Researcher: A phenylalanine on a loop stands out at this site on the target, a bacterial DUF4365 domain-containing protein.

The target sequence is: MFKNVSSKQKGSVIENRAVELITLGSDGQLTCYLPQSDDDGIDIIVNKKGHFQSLYLQVKSRFALNGNQFIQNVGISTFSSHESFYLLFFYFNTRTLEIECVWLIPSMEFEQLAYLKKAGATYKEFYRFSANPYSDNNQWSKFRYDKTALGNKLLSLLP

The starting 63-residue minibinder is: DKEIKKREKEIKKLIKKFIKKHKKKFPGVTERDVDEVAEFHAKMRSPDKQIIKILKFILKNMQ

Computed backbone of the complex, before any changes:
């Protein structure tokens, strides 16, 4: 489905949906900035009005599962472990055009929990995330949220 | 690590220069706030241009 929708277009759709969810879910208290840079792994900056402190998000999405697993690779060159940096993963349901669920993962936890694939001759080092989105009993379940809770959760992470 | 620490110092100077230019619009920003932001962008290898865009966003949102 969506055979003529490019990976770049899919990314843009998801980033726009993220802005909607964050803005509405925080009751307008959070503002989002989309730097639209491909270079550094920062896709959305989230800021509370009147504050200098921000949260920085790398956004990934899948429109289908591998079997029953949602899988994401995160390149080491676009990742750093830092208290202000979070990974935001969206599982998008193409039949309903709805976000099925999200994972909001502190980078410090992601660094500890994700499978690290060491660099080889033909590829660079990356982290792998794999989770059944319908299971409550895996190491990633505590970072999974309903889409409607995302904004409030992000708001709670800013003083 | 040595290269990241050098970049961190460069980014601190960049941020301080930006804040000084817009001082009345950045009330309450501490040295620790600047340190944390610089450390993050050094680790992420953010280019100066990107850091300035982010600072402009924050500035706009502080008003």
């Amino acid at each position: 489905m969506f055979k003529n929708v490019s990976s770049k277009q899919k990314g843009s759709v998801i980033e726009n949906r993220a802005v909607e969810l964050i803005t509405l879910g925080s009751d307008g208290q959070l503002t989002c900035y989309l730097p639209q840079s491909d270079d550094d792994g920062i896709d959305i900056i989230v800021n509370k009005k009147g504050h200098f402190q921000s949260l920085y998000l790398q956004v990934k999405s899948r429109f289908a599962l591998n079997g029953n697993q949602f899988i994401q690779n995160v390149g080491i060159s676009t990742f750093s472990s830092h208290e202000s940096f979070y990974l935001l993963f969206f599982y998008f349901n193409t039949r309903t055009l709805e976000i099925e669920c999200v994972w909001l993962i502190p980078s410090m936890e992601f660094e500890q929990l994700a499978y690290l694939k060491k660099a080889g001759a033909t590829y660079k080092e990356f982290y792998r995330f794999s989770a059944n989105p319908y299971s409550d009993n895996n190491q990633w379940s505590k970072f999974r949220y309903d889409k409607t809770a995302l904004g409030n959760k992000l708001l709670s992470l800013l003083p | 690590d040595k290269e990241i620490k050098k970049r961190e110092k460069e980014i601190k100077k960049l941020i301080k220069k930006f804040i000084k230019k817009h001082k009345k619009k950045f009330p309450g920003v501490t040295e620790r706030d600047v340190d944390e932001v610089a450390e993050f962008h050094a680790k992420m290898r953010s280019p100066d241009k990107q850091i300035i865009k982010i600072l402009k966003f924050i500035l706009k949102n502080m008003q």

How do they meet?

Modeller: The binder's I19, F26, V29, D33, V37, L55 and I58 surround that phenylalanine, target F52. Binder F40 and M44 lie against target I42 and F85, while binder F57 and N61 meet target T31 and N47. All structures and binding effects here come from computation, not measurement.

Researcher: What would you expect from F to H at position 40, I to F at 58 and M to N at 62 in the binder?

Modeller: Expect much weaker binding, likely. The variant has no reliable placement. It replaces hydrophobic side chains in both the target's F85 patch and its F52 loop, so no single substitution can be blamed.

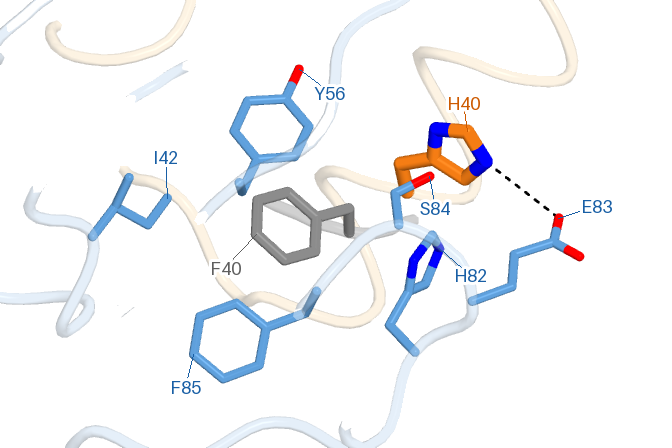
F to H at position 40 near target Y56, H82 and F85, with the old side chain gray, the new orange and target residues blue. Dashes in these pictures mark polar contacts in a single prediction; the text goes by what most predictions agree on, which may be fewer bonds.

Researcher: Gain, loss or no change from V to M at position 34 and M to Y at 44?

Modeller: No real change is predicted. Tyrosine keeps methionine's contacts and adds a hydrogen bond to the backbone of target T78, suggesting room for a ring. Position 34 still only grazes target F52. Neither substitution is kept.

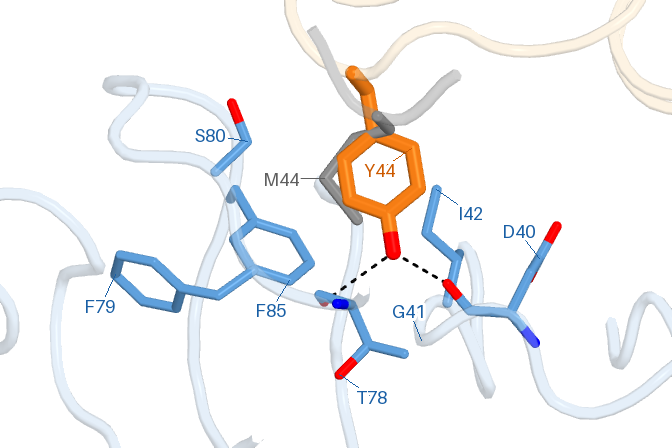
M to Y at position 44, near target I42, T78 and F85.

Researcher: Does E to Y at position 36 reduce affinity?

Modeller: No, predicted affinity stays about level. Glutamate hydrogen-bonds to target Q53 but sits near the like-charged E83. Tyrosine instead lies against target H82 and E83, hydrogen-bonding to the latter. The trade appears even and is not adopted.

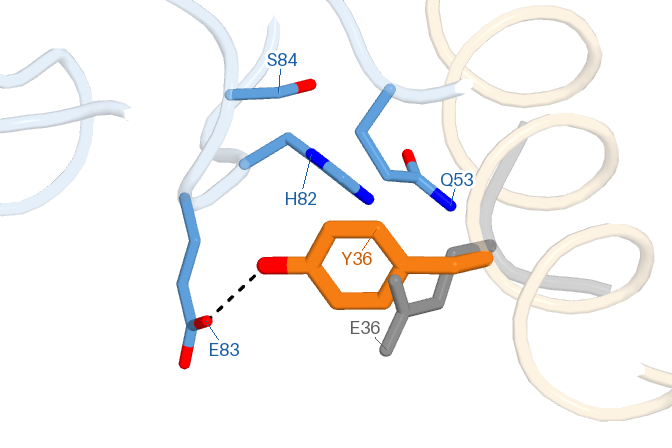
E to Y at position 36, near target Q53, H82 and E83.

Researcher: Assume F to I at position 57. Is binding predicted to drop?

Modeller: Yes, it is predicted to drop sharply. The ring spans target T31, C32, Y33, I45 and N47, whereas isoleucine reaches only Y33. A smaller, branched side chain apparently cannot cover this broad strand surface.

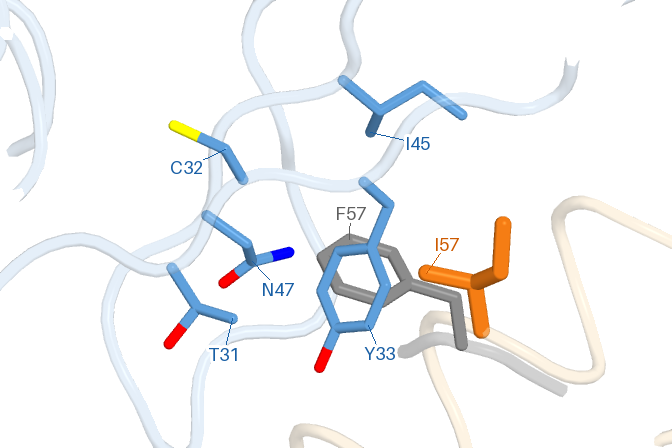
F to I at position 57, near target T31, Y33 and N47.

Researcher: True or false: L to E at position 55 would cost some binding.

Modeller: True, the predicted loss is large. Leucine rests against target F52; with glutamate, the binder docks differently, the new side chain meeting target Y123 and forming a salt bridge with R128. A charge probably suits the hydrophobic pocket around F52 poorly.

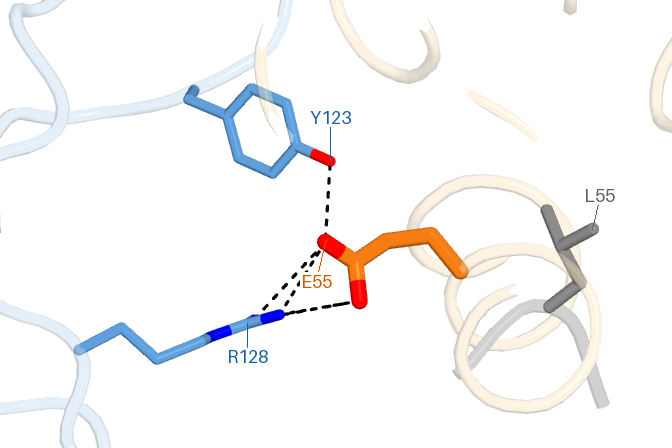
L to E at position 55, near target Y123 and R128, with the old binder overlaid on the new pose.

Researcher: What would you expect from E to G at position 36, S to D at 46 and N to Q at 61?

Modeller: Expect far weaker binding. Position 61 keeps its hydrogen bond to target T31 but loses those to N47 and the G50 backbone. Glycine gives up the bond to target Q53 and may loosen the helix, while aspartate may be repelled by target D40. Any of these could contribute.

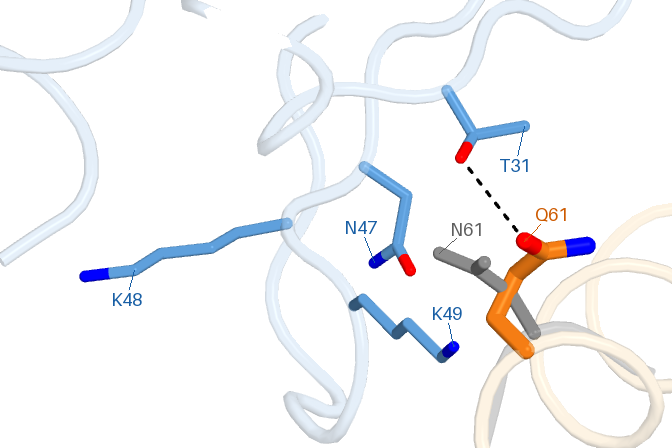
N to Q at position 61, near target T31 and N47.

Researcher: Gain, loss or no change from E to D at position 36 and L to A at 55?

Modeller: Essentially no predicted change, so neither is kept. Aspartate hydrogen-bonds to target H82 instead of Q53 and remains near E83. Alanine loses contact with target F52, so position 55 seems to tolerate shrinking better than charge.

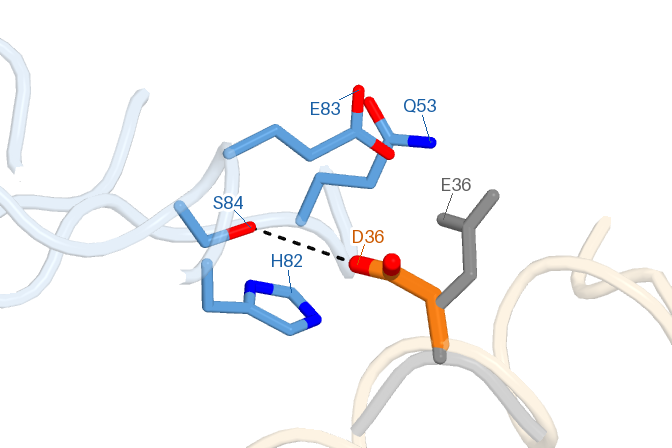
E to D at position 36, near target Q53, H82 and E83.

Researcher: Do D to R at position 33 and K to Y at 53 reduce affinity?

Modeller: Yes, they reduce predicted affinity. Arginine still touches target F52, but binder positions 33 and 36 both lose their hydrogen bonds to target Q53, a possible cause. Tyrosine, like lysine, only brushes target Y33.

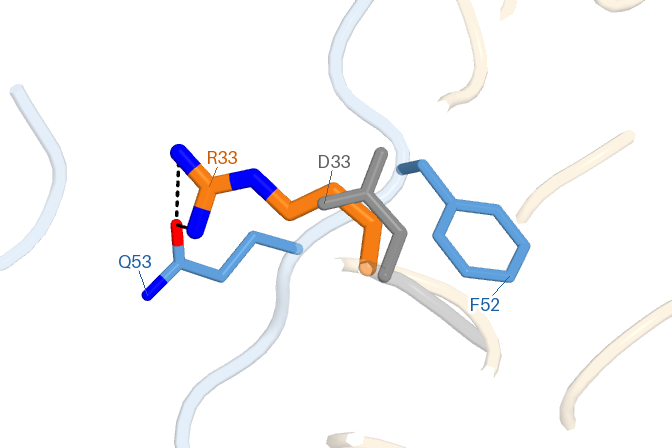
D to R at position 33, near target F52 and Q53.

Researcher: Assume E to Q at position 39 with F to I at 57. Does binding drop?

Modeller: Yes, a steep drop is predicted. Position 39 stays marginal to target H82. Isoleucine again holds only target Y33, and binder N61 loses its hydrogen bond to target T31. Judging by its effect alone, the isoleucine could explain this.

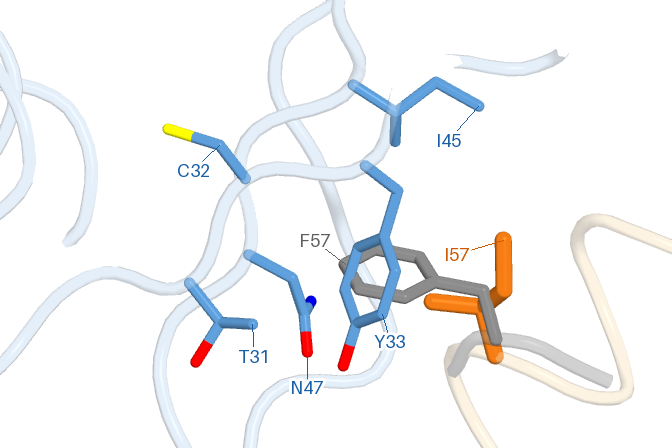
F to I at position 57, near target C32, Y33 and I45.

Researcher: True or false: S to I at position 46 with K to W at 53 would cost binding.

Modeller: True, modelled binding falls. Both positions were peripheral; now isoleucine meets target D40 and I42, and tryptophan meets target Q36. Binder I54 loses target Y56, however. The contacts give no clear explanation.

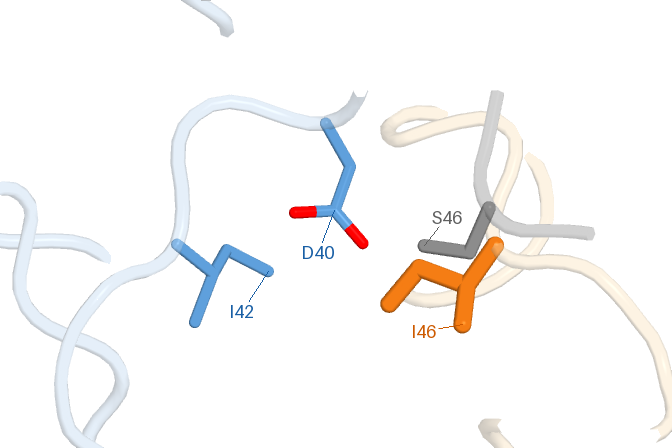
S to I at position 46, near target D40 and I42.

Researcher: What would you expect from F to I at position 40, H to L at 41 and Q to M at 50?

Modeller: Expect much weaker binding, probably. Binder F40 was well seated against target I42, Y56, H82 and F85, while the other two hardly reached the target. No dependable pose emerges, leaving the cause unresolved.

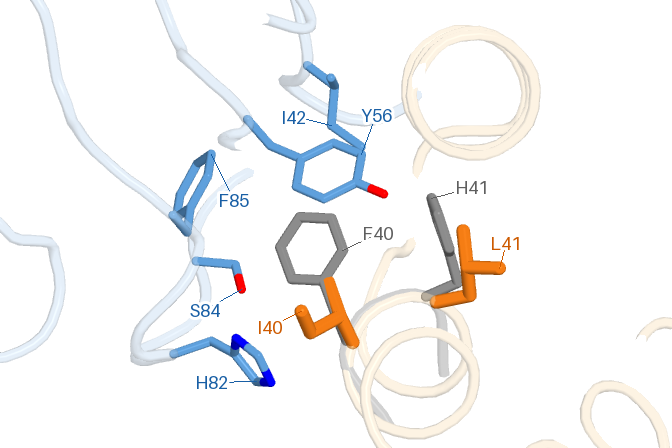
F to I at position 40 and H to L at 41, overlaid on the earlier pose near target I42, Y56 and F85.

Researcher: Gain, loss or no change from F to Q at position 40 and F to W at 57?

Modeller: A large predicted loss. Glutamine hydrogen-bonds to target H82 but abandons I42 and F85, and binder M44 also loses target F85. Tryptophan keeps the old contacts and adds target V46. Lost hydrophobic cover, extra bulk or both may be responsible.

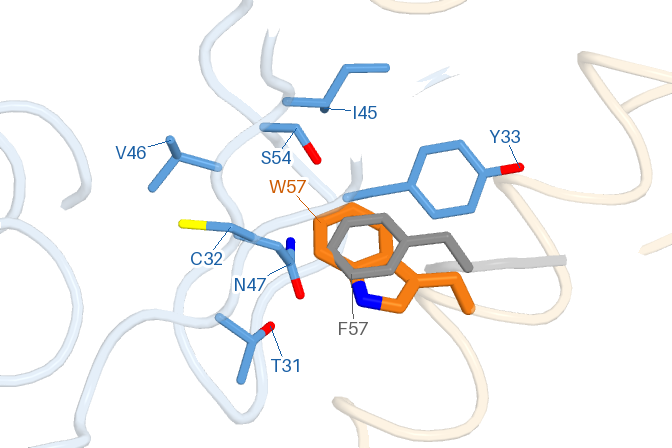
F to W at position 57, near target Y33, V46 and N47.

Researcher: Do F to P at position 40, K to R at 53 and L to E at 55 reduce affinity?

Modeller: Yes, predicted affinity falls greatly, and the binder cannot be placed with confidence. Proline removes the ring facing target F85 and probably disrupts the second helix, while this glutamate is already unfavorable alone.

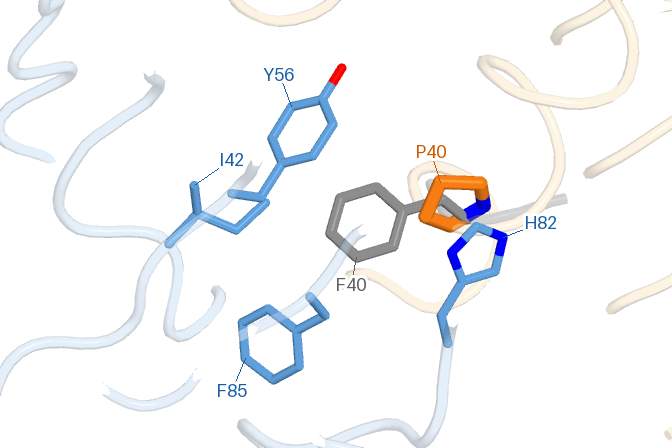
F to P at position 40, overlaid on the earlier pose near target Y56 and F85.

Researcher: Assume V to T at position 37. Is binding predicted to drop?

Modeller: No, it's predicted to rise, and T37 enters the working design. Valine presses against target F52; the similarly sized threonine only skims F52 and Y56, and binder E36 loses its bond to target Q53. A hydroxyl may suit this spot, but the contacts don't explain the gain.

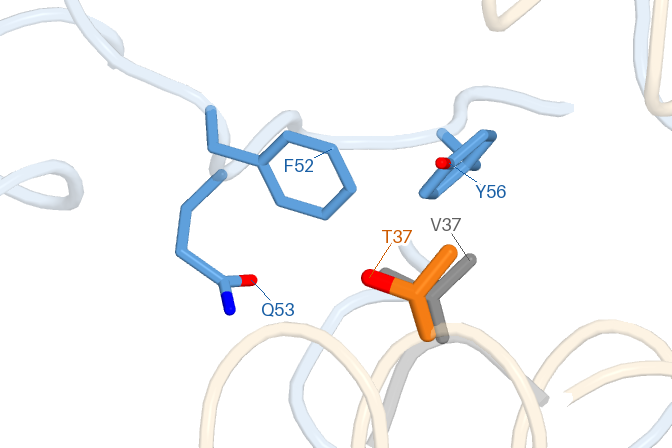
V to T at position 37, near target F52, Q53 and Y56.

Researcher: True or false: V to L at position 29, K to A at 53 and L to A at 55 would cost binding.

Modeller: True, computed binding falls below the working design's. Binder L29 keeps contact with target F52, but binder positions 19, 26 and 55 lose it. New hydrogen bonds to target D40 and S37 apparently cannot compensate for the looser pocket.

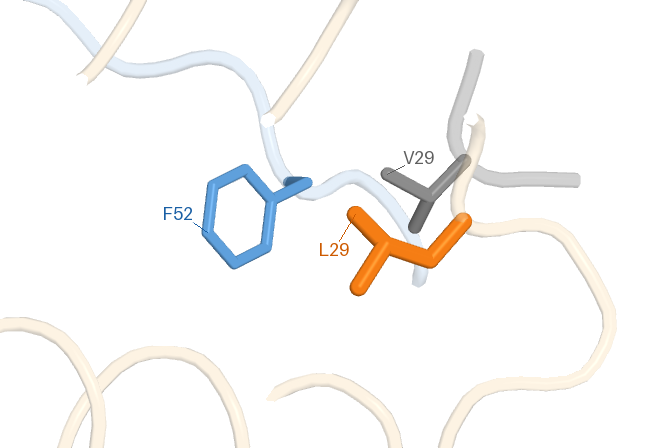
V to L at position 29, beside target F52.

Researcher: What would you expect from F to W at position 40 and F to Y at 57?

Modeller: Expect far weaker binding. Tryptophan keeps the same partners, and tyrosine adds hydrogen bonds to target T31 and N47, but binder M44 loses target F85. The larger rings may disturb the fit, though the contacts hardly explain so large a loss.

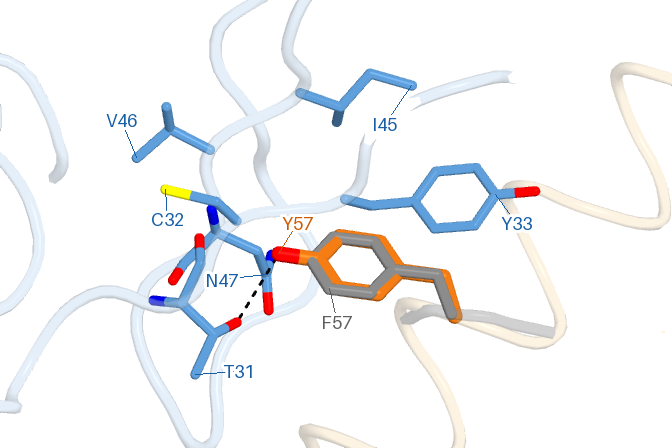
F to Y at position 57, near target T31, Y33 and N47.

Researcher: Gain, loss or no change from E to M at position 36 and H to L at 41?

Modeller: A predicted gain, and both join the working design. Methionine lies against target E83, plausibly relieving glutamate's charge repulsion. Leucine gives up histidine's hydrogen bond to target Y56, while contacts form elsewhere with target D40, P35 and Y33. Neither substitution can be credited alone.

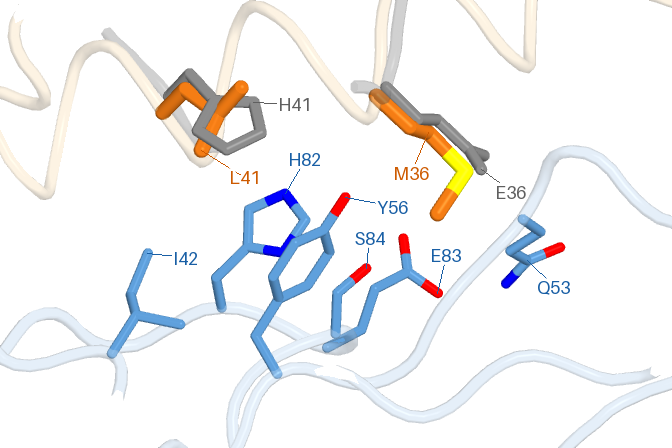
E to M at position 36 and H to L at 41, near target I42, Y56 and E83.

Researcher: Do F to I at position 40, M to H at 44 and S to I at 46 reduce affinity?

Modeller: No, they raise predicted affinity, and all are kept. Binder I40 loses target I42 but retains Y56, H82 and F85. Histidine preserves most of methionine's packing, and its polar ring adds hydrogen bonds to target S80 and the D40 backbone. Binder I46 touches target D40 without serine's hydrogen bond. Both isoleucines also appear in unfavorable variants, so context seems to matter.

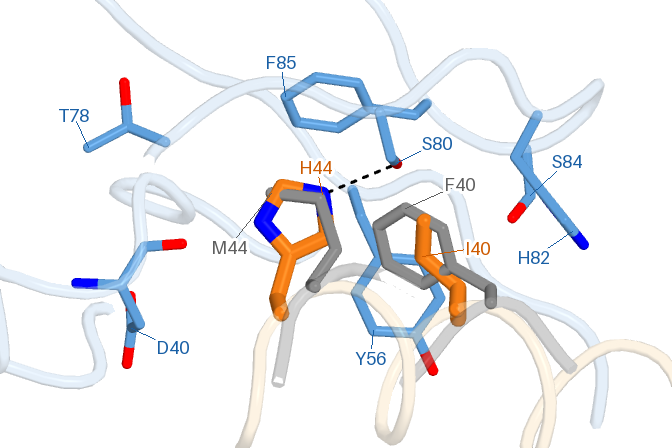
M to H at position 44 and F to I at 40, near target D40, S80 and F85.

Researcher: Which design is best overall?

Modeller: That one, carrying M36, T37, I40, L41, H44 and I46. It is predicted to bind far better than the start, with a confidently modelled interface.

Its sequence is: DKEIKKREKEIKKLIKKFIKKHKKKFPGVTERDVDMTAEILAKHRIPDKQIIKILKFILKNMQ

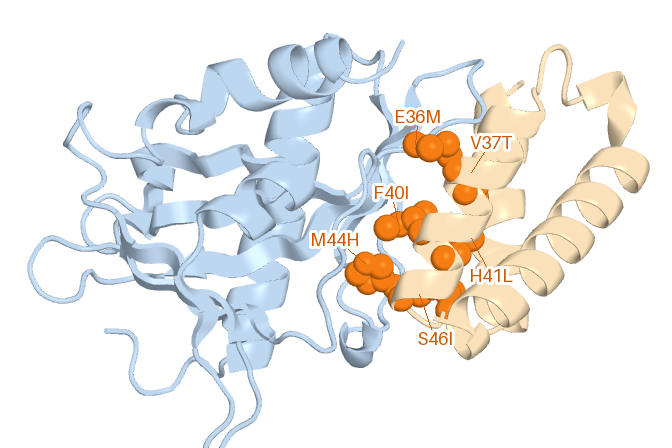
The final complex, with the target pale blue, the binder pale orange and side chains differing from the start as orange spheres.

Researcher: What does this target want from a binder?

Modeller: The predictions favor a largely hydrophobic pocket around target F52, built from binder I19, F26, V29, L55 and I58, with threonine at 37 and D33 alongside. On the target's strands, they favor phenylalanine at binder position 57 for broad coverage, and asparagine at 61 for hydrogen bonds to target T31 and N47.

Near target F85, they favor a combination: hydrophobic isoleucines at binder positions 40 and 46, with a histidine at 44 that both packs and hydrogen-bonds. Facing target E83, they favor uncharged methionine at 36, paired with leucine at 41.

They argue most directly against glutamate at 55 and isoleucine at 57. Histidine, glutamine, proline or tryptophan at 40 and larger rings at 57 also fare poorly, though these appear only in combinations. Extra contacts alone do not guarantee better predicted binding.